# Mutating a minibinder against a head-tail adaptor protein

The target is a head-tail adaptor protein from Eubacteriales.

Target sequence: MFYETKIEILQSPEDIPIKTIDADVQPYSGSVDFDYGLSLELSKRVFCDADTEISEELYCRIDTVYYKILDIKGWRDHMEIFLYECKRQVV

Starting minibinder, 90 residues: QKKKKPITLAVLKIIADDLESDLSEVISPEDAKYVKEFINALRKGINVEEELEKALKALGDKYPESVKEKLKKAFEIAKSYVERKKKENQ

In silico complex, binder last:
């Protein structure tokens, strides 16, 4: 597992990043289903070291593009983060 | 059965941001004020129906029906959150 990409973790797109982590960022095709028929398409899957400060309430910035964290799967020493590409970009 | 996540305030914020982006180049600056108030209500999950009614009234017949449909769809999603919060407060 090679964590070759730096990604920024943010409270919101307008905020200064709370931290930068090393991660493996992969294109991903899938979706997260919500109640009442809402389904949001994922665009990226991220692998990184386990980190309790990262939660589904946060955002990521990768190469100037903002993503919302929609789902996290935790494993013993690493985690998978599933990202929705925001339509609204901060520029 | 399947993994279905609840409509949380965080989801409403995504819906609100997407709606704002979708409408940013369509609605005139004068009318945008009322749509922005609805979008803010959506982010908070408070007064969403009242602000929808104000926004729809302000838009009138000036815009394609798809514009009003986007607002109404966002409201329908927000209704599930509002109903759940009422249940939690009982």
């Amino acid at each position: 597992m090679f964590y070759e990409t730096k990604i920024e973790i943010l409270q919101s797109p307008e905020d200064i990043p709370i931290k930068t982590i090393d991660a493996d960022v992969q294109p991903y095709s899938g979706s997260v289903d919500f109640d009442y028929g809402l389904s949001l398409e994922l665009s990226k899957r991220v692998f990184c070291d386990a980190d309790t400060e990262i939660s589904e309430e946060l955002y990521c910035r990768i190469d100037t593009v903002y993503y919302k964290i929609l789902d996290i799967k935790g494993w013993r020493d690493h985690m998978e983060i599933f990202l929705y590409e925001c339509k609204r970009q901060v520029v | 059965q399947k993994k279905k996540k609840p409509i949380t305030l965080a989801v409403l914020k995504i819906i609100a941001d997407d709606l704002e982006s979708d409408l940013s180049e369509v609605i005139s600056p004068e009318d945008a004020k009322y749509v922005k108030e609805f979008i803010n209500a959506l982010r908070k999950g408070i007064n969403v129906e009242e602000e929808l009614e104000k926004a729809l009234k302000a838009l009138g017949d000036k815009y394609p029906e798809s514009v009003k449909e986007k607002l109404k769809k966002a409201f329908e999603i927000a209704k599930s959150y509002v109903e759940r919060k009422k249940k939690e407060n009982q």

Every structure and binding effect described here is a computational prediction, with none measured experimentally.

## Step 1: I7V and V11P

Binder I7, in the N-terminal loop, rests against target F34, D35 and L38, while V11 in helix 1 also touches F34. The double mutant is predicted to bind far worse than the starting sequence, which remains the working design.

No reliable bound arrangement emerges, so there are no new contacts to read. Proline lacks the amide hydrogen that a helix uses and may distort helix 1, while valine shortens the reach of position 7. Either could contribute.

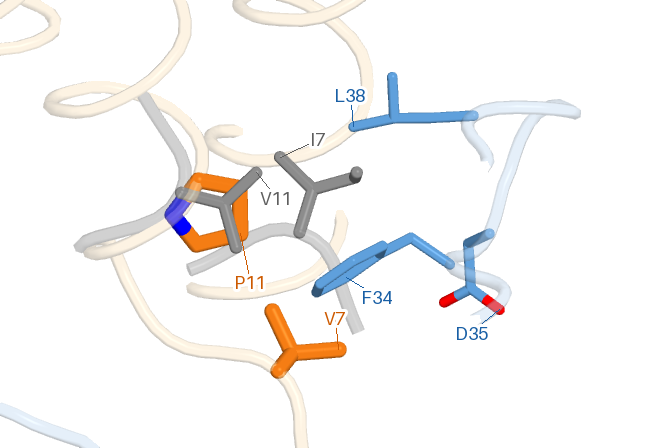
I7V and V11P laid onto the earlier design's pose, with old side chains gray, new ones orange, and target F34, D35 and L38 blue. Here and below, any dashes link polar atoms that lie close in one sampled model; only those that persist from model to model count as bonds in the text.

## Step 2: K5S and D18E

The binder's loop residue K5 lies against target V32, F34 and D71, forms salt bridges with E56 and D71, and makes backbone hydrogen bonds with D33 and D35. Binder D18, in helix 1, hydrogen-bonds to target Y84 and touches K87.

The predicted effect is strongly negative, and both mutations are dropped. The binder again cannot be placed with confidence. Serine gives up lysine's charge and reach, and the longer glutamate may misplace its carboxylate, but their effects cannot be separated.

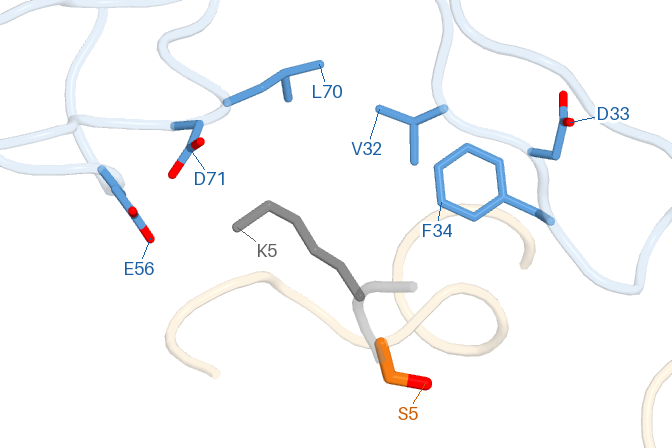
K5S beside target V32, F34, E56 and D71.

## Step 3: K3R and K5Y

In the binder's loop, K3 only grazes target D33, whereas K5 pairs with target E56 and D71. This variant is predicted to bind worse and is set aside.

R3 stays peripheral. Y5 keeps the backbone bonds and the contacts with target V32 and F34, but loses both salt bridges, a likely cause of the decline. Elsewhere, binder K13 gains a salt bridge with target E57, and binder I7 leaves target L38.

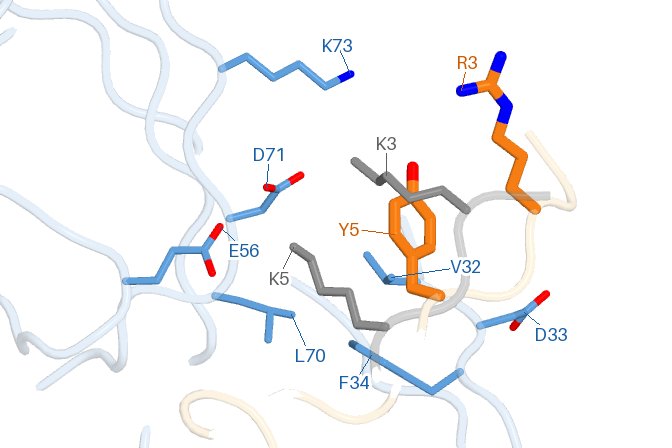
K5Y and K3R near target D33, F34, E56 and D71.

## Step 4: K3H and K4L

Binder K3 has only its faint contact with target D33, and its neighbor K4 lies against target D33 and F34. Predicted binding is essentially unchanged, so the working design keeps both lysines.

H3 and L4 reproduce the old contacts, although binder I14 loses touch with target L40. Positive charge appears dispensable at these two loop positions.

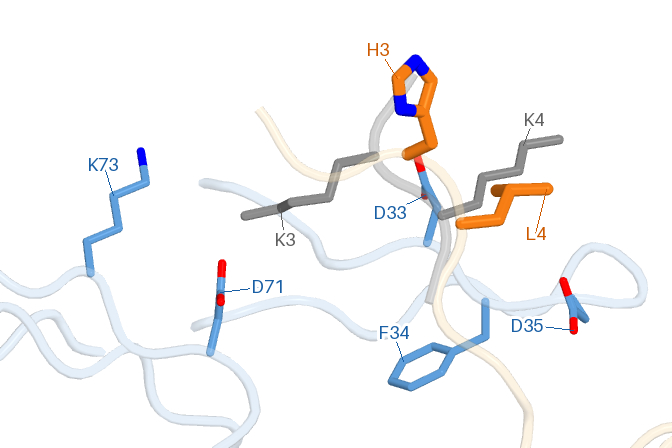
K4L and K3H with target D33, F34 and D35.

## Step 5: K4H

Here binder K4, which touches target D33 and F34, is mutated alone. The predicted effect is about neutral, and the histidine is not adopted.

H4 hydrogen-bonds to the backbone of target F34 and rests against F34 and D35, while binder I14 again loses target L40. A new hydrogen bond need not be a net gain, since its partners must give up bonds to water.

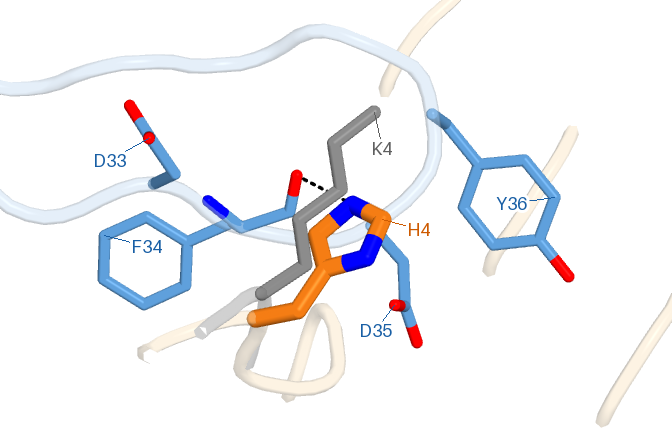
K4H next to target D33, F34, D35 and Y36.

## Step 6: V11I

Binder V11 meets target F34 from helix 1, and isoleucine enlarges it by one carbon. The mutant is predicted to bind better and becomes the working design.

I11 still contacts F34, so the likely benefit is a fuller hydrophobic fit against the same aromatic ring. The salt bridge to target K87 also shifts from binder D22 to D18.

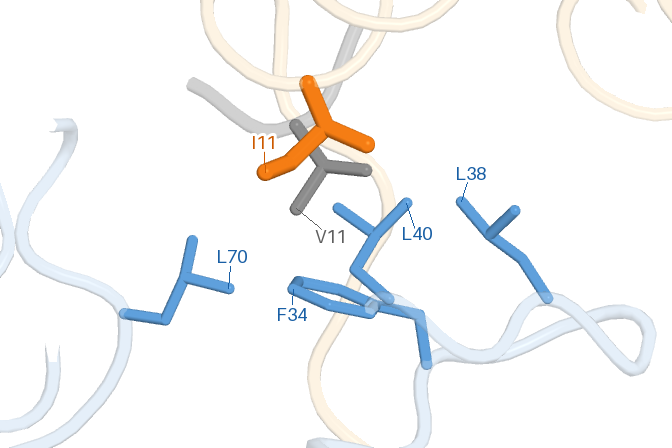
V11I among target F34, L38, L40 and L70.

## Step 7: K13R and S80G

Binder K13, in helix 1, has no consistent contact with the target, and S80, in helix 4, sits against target Y36. Together the mutations have a positive predicted effect, and both join I11 in the working design.

R13 still finds no steady partner. The G80 backbone hydrogen-bonds to target Y36, which now also touches binder I7, and the salt bridge to target K87 returns to binder D22. Removing the serine side chain may let the tyrosine approach more closely, though a contribution from R13 cannot be excluded.

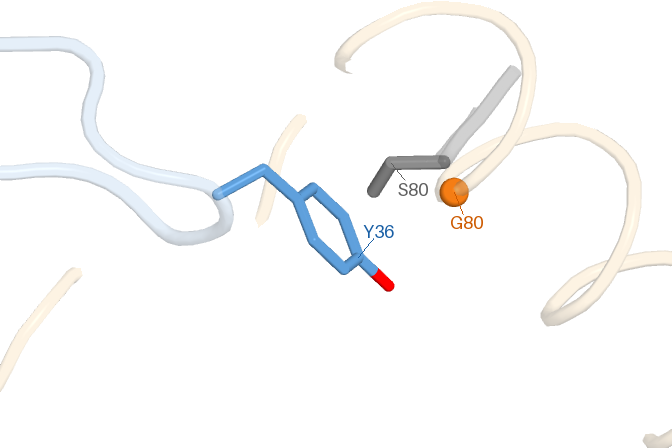
S80G beside target Y36.

## Step 8: D18M and Y81D

Binder D18 hydrogen-bonds to target Y84 and contacts K87, while Y81 in helix 4 just brushes target Y36. The pair is predicted to bind worse than the working design and is discarded.

M18 lies against target L40 and Y84 without the hydrogen bond, and binder D22 loses its salt bridge with target K87. D81 makes no lasting contact. Hydrophobic contact may be a poor trade for those polar interactions, but aspartate could also weaken helix 4.

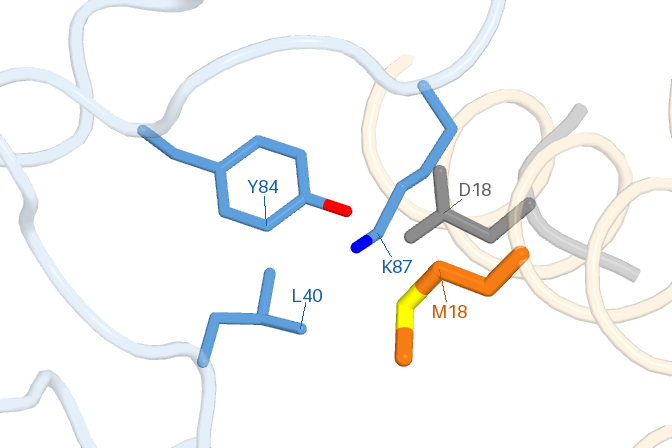
D18M with target L40, Y84 and K87.

## Step 9: K5R and E76N

Binder K5 bridges target E56 and D71, and E76 in helix 4 has no regular partner on the target. The predicted effect is negative, so neither mutation is kept.

R5 retains lysine's contacts and adds a hydrogen bond to the backbone of target L70. N76 skims target Y36, which loses its contacts with binder I7 and G80. Those losses may matter, but this step alone cannot assign them to either mutation.

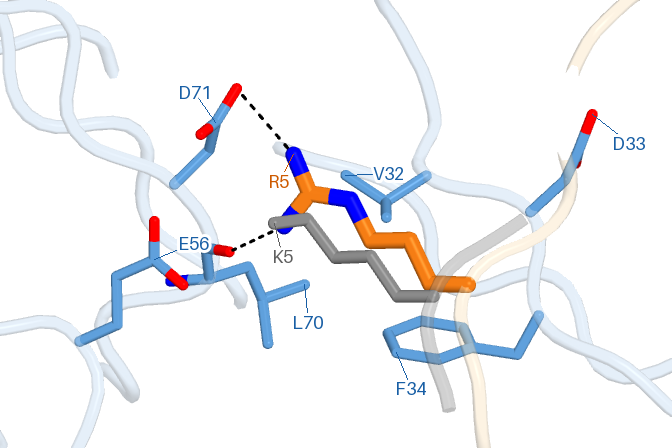
K5R with target F34, E56, L70 and D71.

## Step 10: K5R

Arginine now replaces binder K5, the partner of target E56 and D71, with E76 left intact. The single mutant is predicted to bind worse, and lysine stays.

R5 again keeps both salt bridges and bonds to the target L70 backbone, but binder K4 comes away from target D33 and F34. Charge alone seems insufficient here: the bulkier guanidinium group may fit only at a cost to nearby contacts.

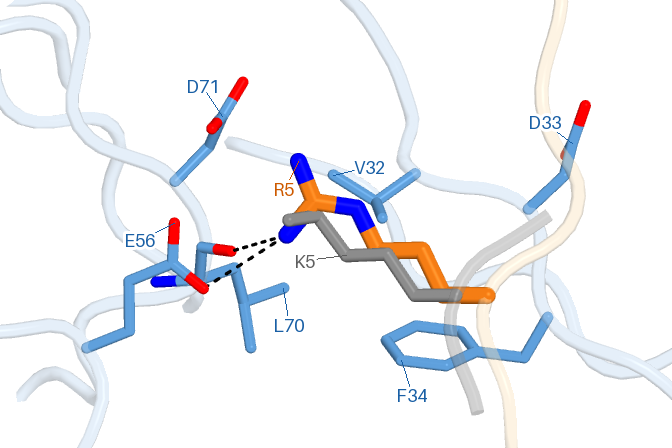
K5R among target V32, D33, F34, E56, L70 and D71.

## Step 11: K5M

Methionine resembles binder K5 in its long, unbranched shape but is uncharged, whereas the lysine pairs with target E56 and D71. This mutant is predicted to bind far worse and is rejected.

M5 preserves the backbone bonds and still touches target V32 and F34. Both salt bridges vanish, as does the bond from binder G80 to target Y36. Given the similar shape, the missing charge is the likeliest explanation.

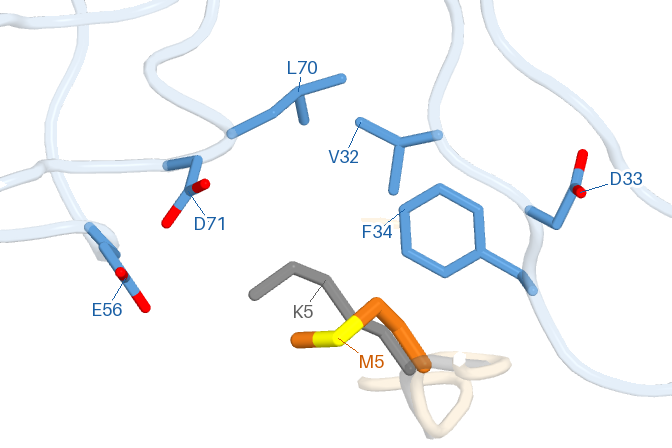
K5M near target V32, F34, E56 and D71.

## Step 12: I11V and G80S

Binder I11 contacts target F34, and binder G80 bonds through its backbone to target Y36. Reverting both leaves K13R as the only difference from the start. The predicted effect is large and negative, so I11 and G80 remain.

V11 still reaches F34. S80 touches Y36 without the backbone bond, and binder I7 loses that tyrosine too. R13 alone evidently cannot sustain the predicted gains, although the cost of each reversion is unresolved.

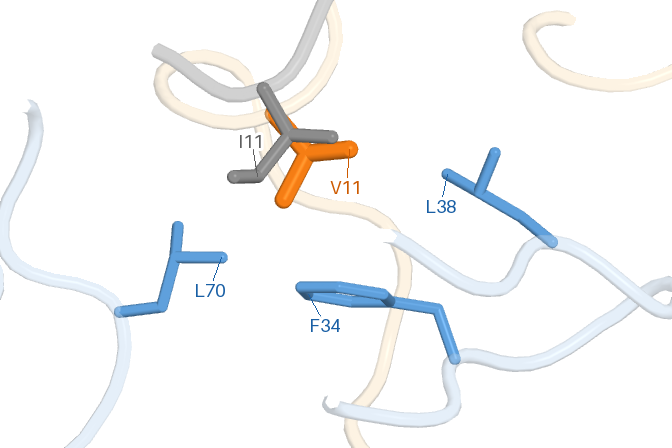
I11V beside target F34, L38 and L70.

## Step 13: K5H and S21Q

Binder K5 holds the salt bridges to target E56 and D71, while S21 in helix 1 has only a glancing contact with target K87 in the working design. With both mutated, the binder is predicted to bind much worse, and neither change is retained.

Q21 makes fuller contact with K87. H5 keeps the backbone bonds but forms neither salt bridge. Histidine is shorter than lysine and mostly uncharged at neutral pH, so the cause is plausibly the same as for methionine.

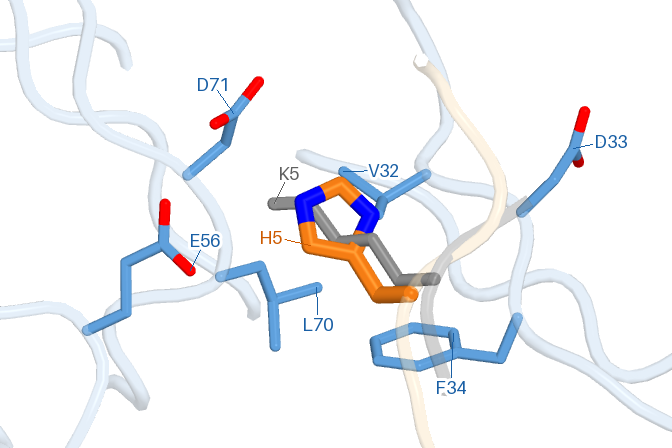
K5H with target V32, F34, E56 and D71.

## Step 14: I77L

Binder I77, in helix 4, leans on target L38. Leucine has the same atoms but branches one carbon farther out. The swap has a negative predicted effect, leaving isoleucine in place.

L77 touches both Y36 and L38 on the target, yet binder K4 loses target D33 and binder I7 loses target F34. The altered branching may nudge the N-terminal loop out of position.

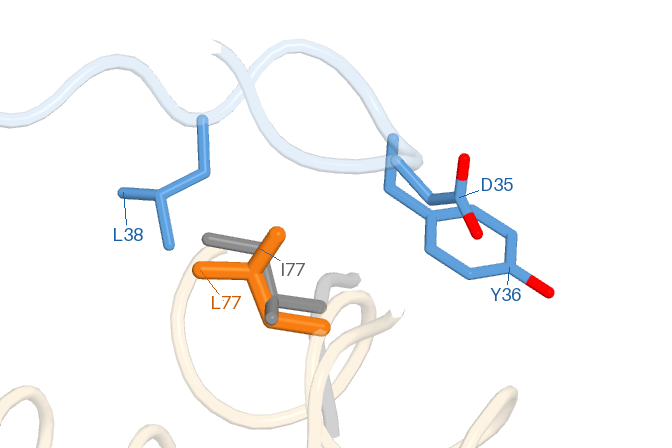
I77L next to target D35, Y36 and L38.

## Step 15: D18Y

Binder D18, which hydrogen-bonds to target Y84 and touches K87, becomes a large, neutral aromatic residue. The variant is predicted to bind worse and is not carried forward.

Y18 keeps those contacts, and binder I14 gains target L40. However, binder D22 loses its salt bridge to target K87, and binder G80 loses its bond to target Y36. The D22 bridge also disappears in step 8, suggesting that a small acidic residue at 18 helps position K87.

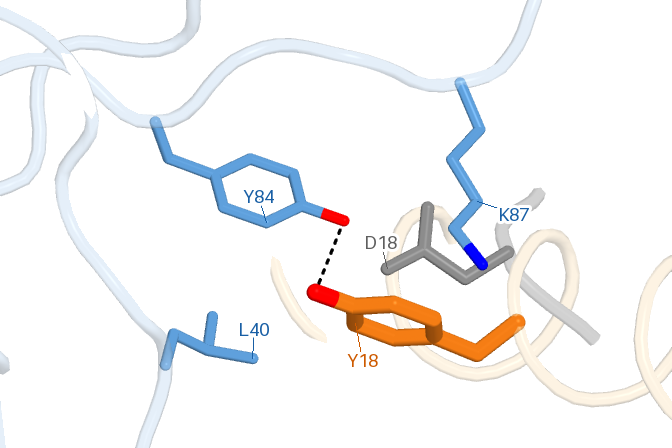
D18Y among target L40, Y84 and K87.

## Step 16: K5Y and S21N

Tyrosine replaces binder K5, which pairs with target E56 and D71, and asparagine replaces binder S21, at the fringe of target K87. The predicted effect is strongly negative, and the working design stands.

N21 settles against K87. Y5 hydrogen-bonds to D71 but makes no salt bridges, and binder K4 loses target D33 and F34. A neutral hydrogen bond probably cannot replace the charge pairing, though S21N may share responsibility.

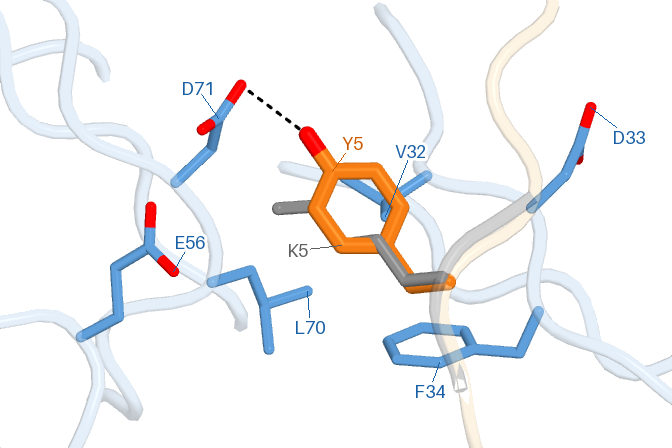
K5Y beside target D33, F34, E56 and D71.

## The resulting design

The best design comes from step 7. It carries V11I, K13R and S80G and is predicted to bind far better than the start, with a confidently modelled interface.

Final sequence: QKKKKPITLAILRIIADDLESDLSEVISPEDAKYVKEFINALRKGINVEEELEKALKALGDKYPESVKEKLKKAFEIAKGYVERKKKENQ

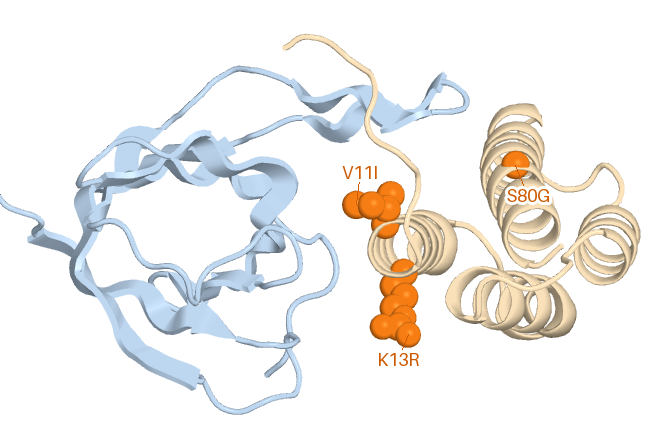
The whole final complex, with the target pale blue, the binder pale orange and side chains that differ from the start as orange spheres.

## What this target wants from a binder

The predictions most clearly favor lysine at binder position 5, where the backbone pairs with target D33 and D35 and the charged tip reaches E56 and D71. Every variant replacing it fares worse, even with arginine. Positions 3 and 4 appear more tolerant.

Around target F34 and L38, the favored design presents isoleucines at binder positions 7, 11, 15 and 77. Shape seems to matter, since isoleucine is preferred to valine at 11 and to leucine at 77. Glycine at 80 allows a backbone bond to target Y36, although its predicted benefit is never isolated.

Along helix 1, the predictions favor keeping aspartate at 18 against target Y84, with binder D22 paired to target K87. Binder I14 contacts target K68 and Y84, and binder D17 contacts target R88, but positions 14, 15, 17 and 22 are untested.

The changes to avoid are removing the charge at 5, placing a bulky neutral residue at 18 and, probably, putting proline in helix 1. An added contact also deserves caution, because several variants gain one locally, lose others elsewhere and are predicted to bind worse.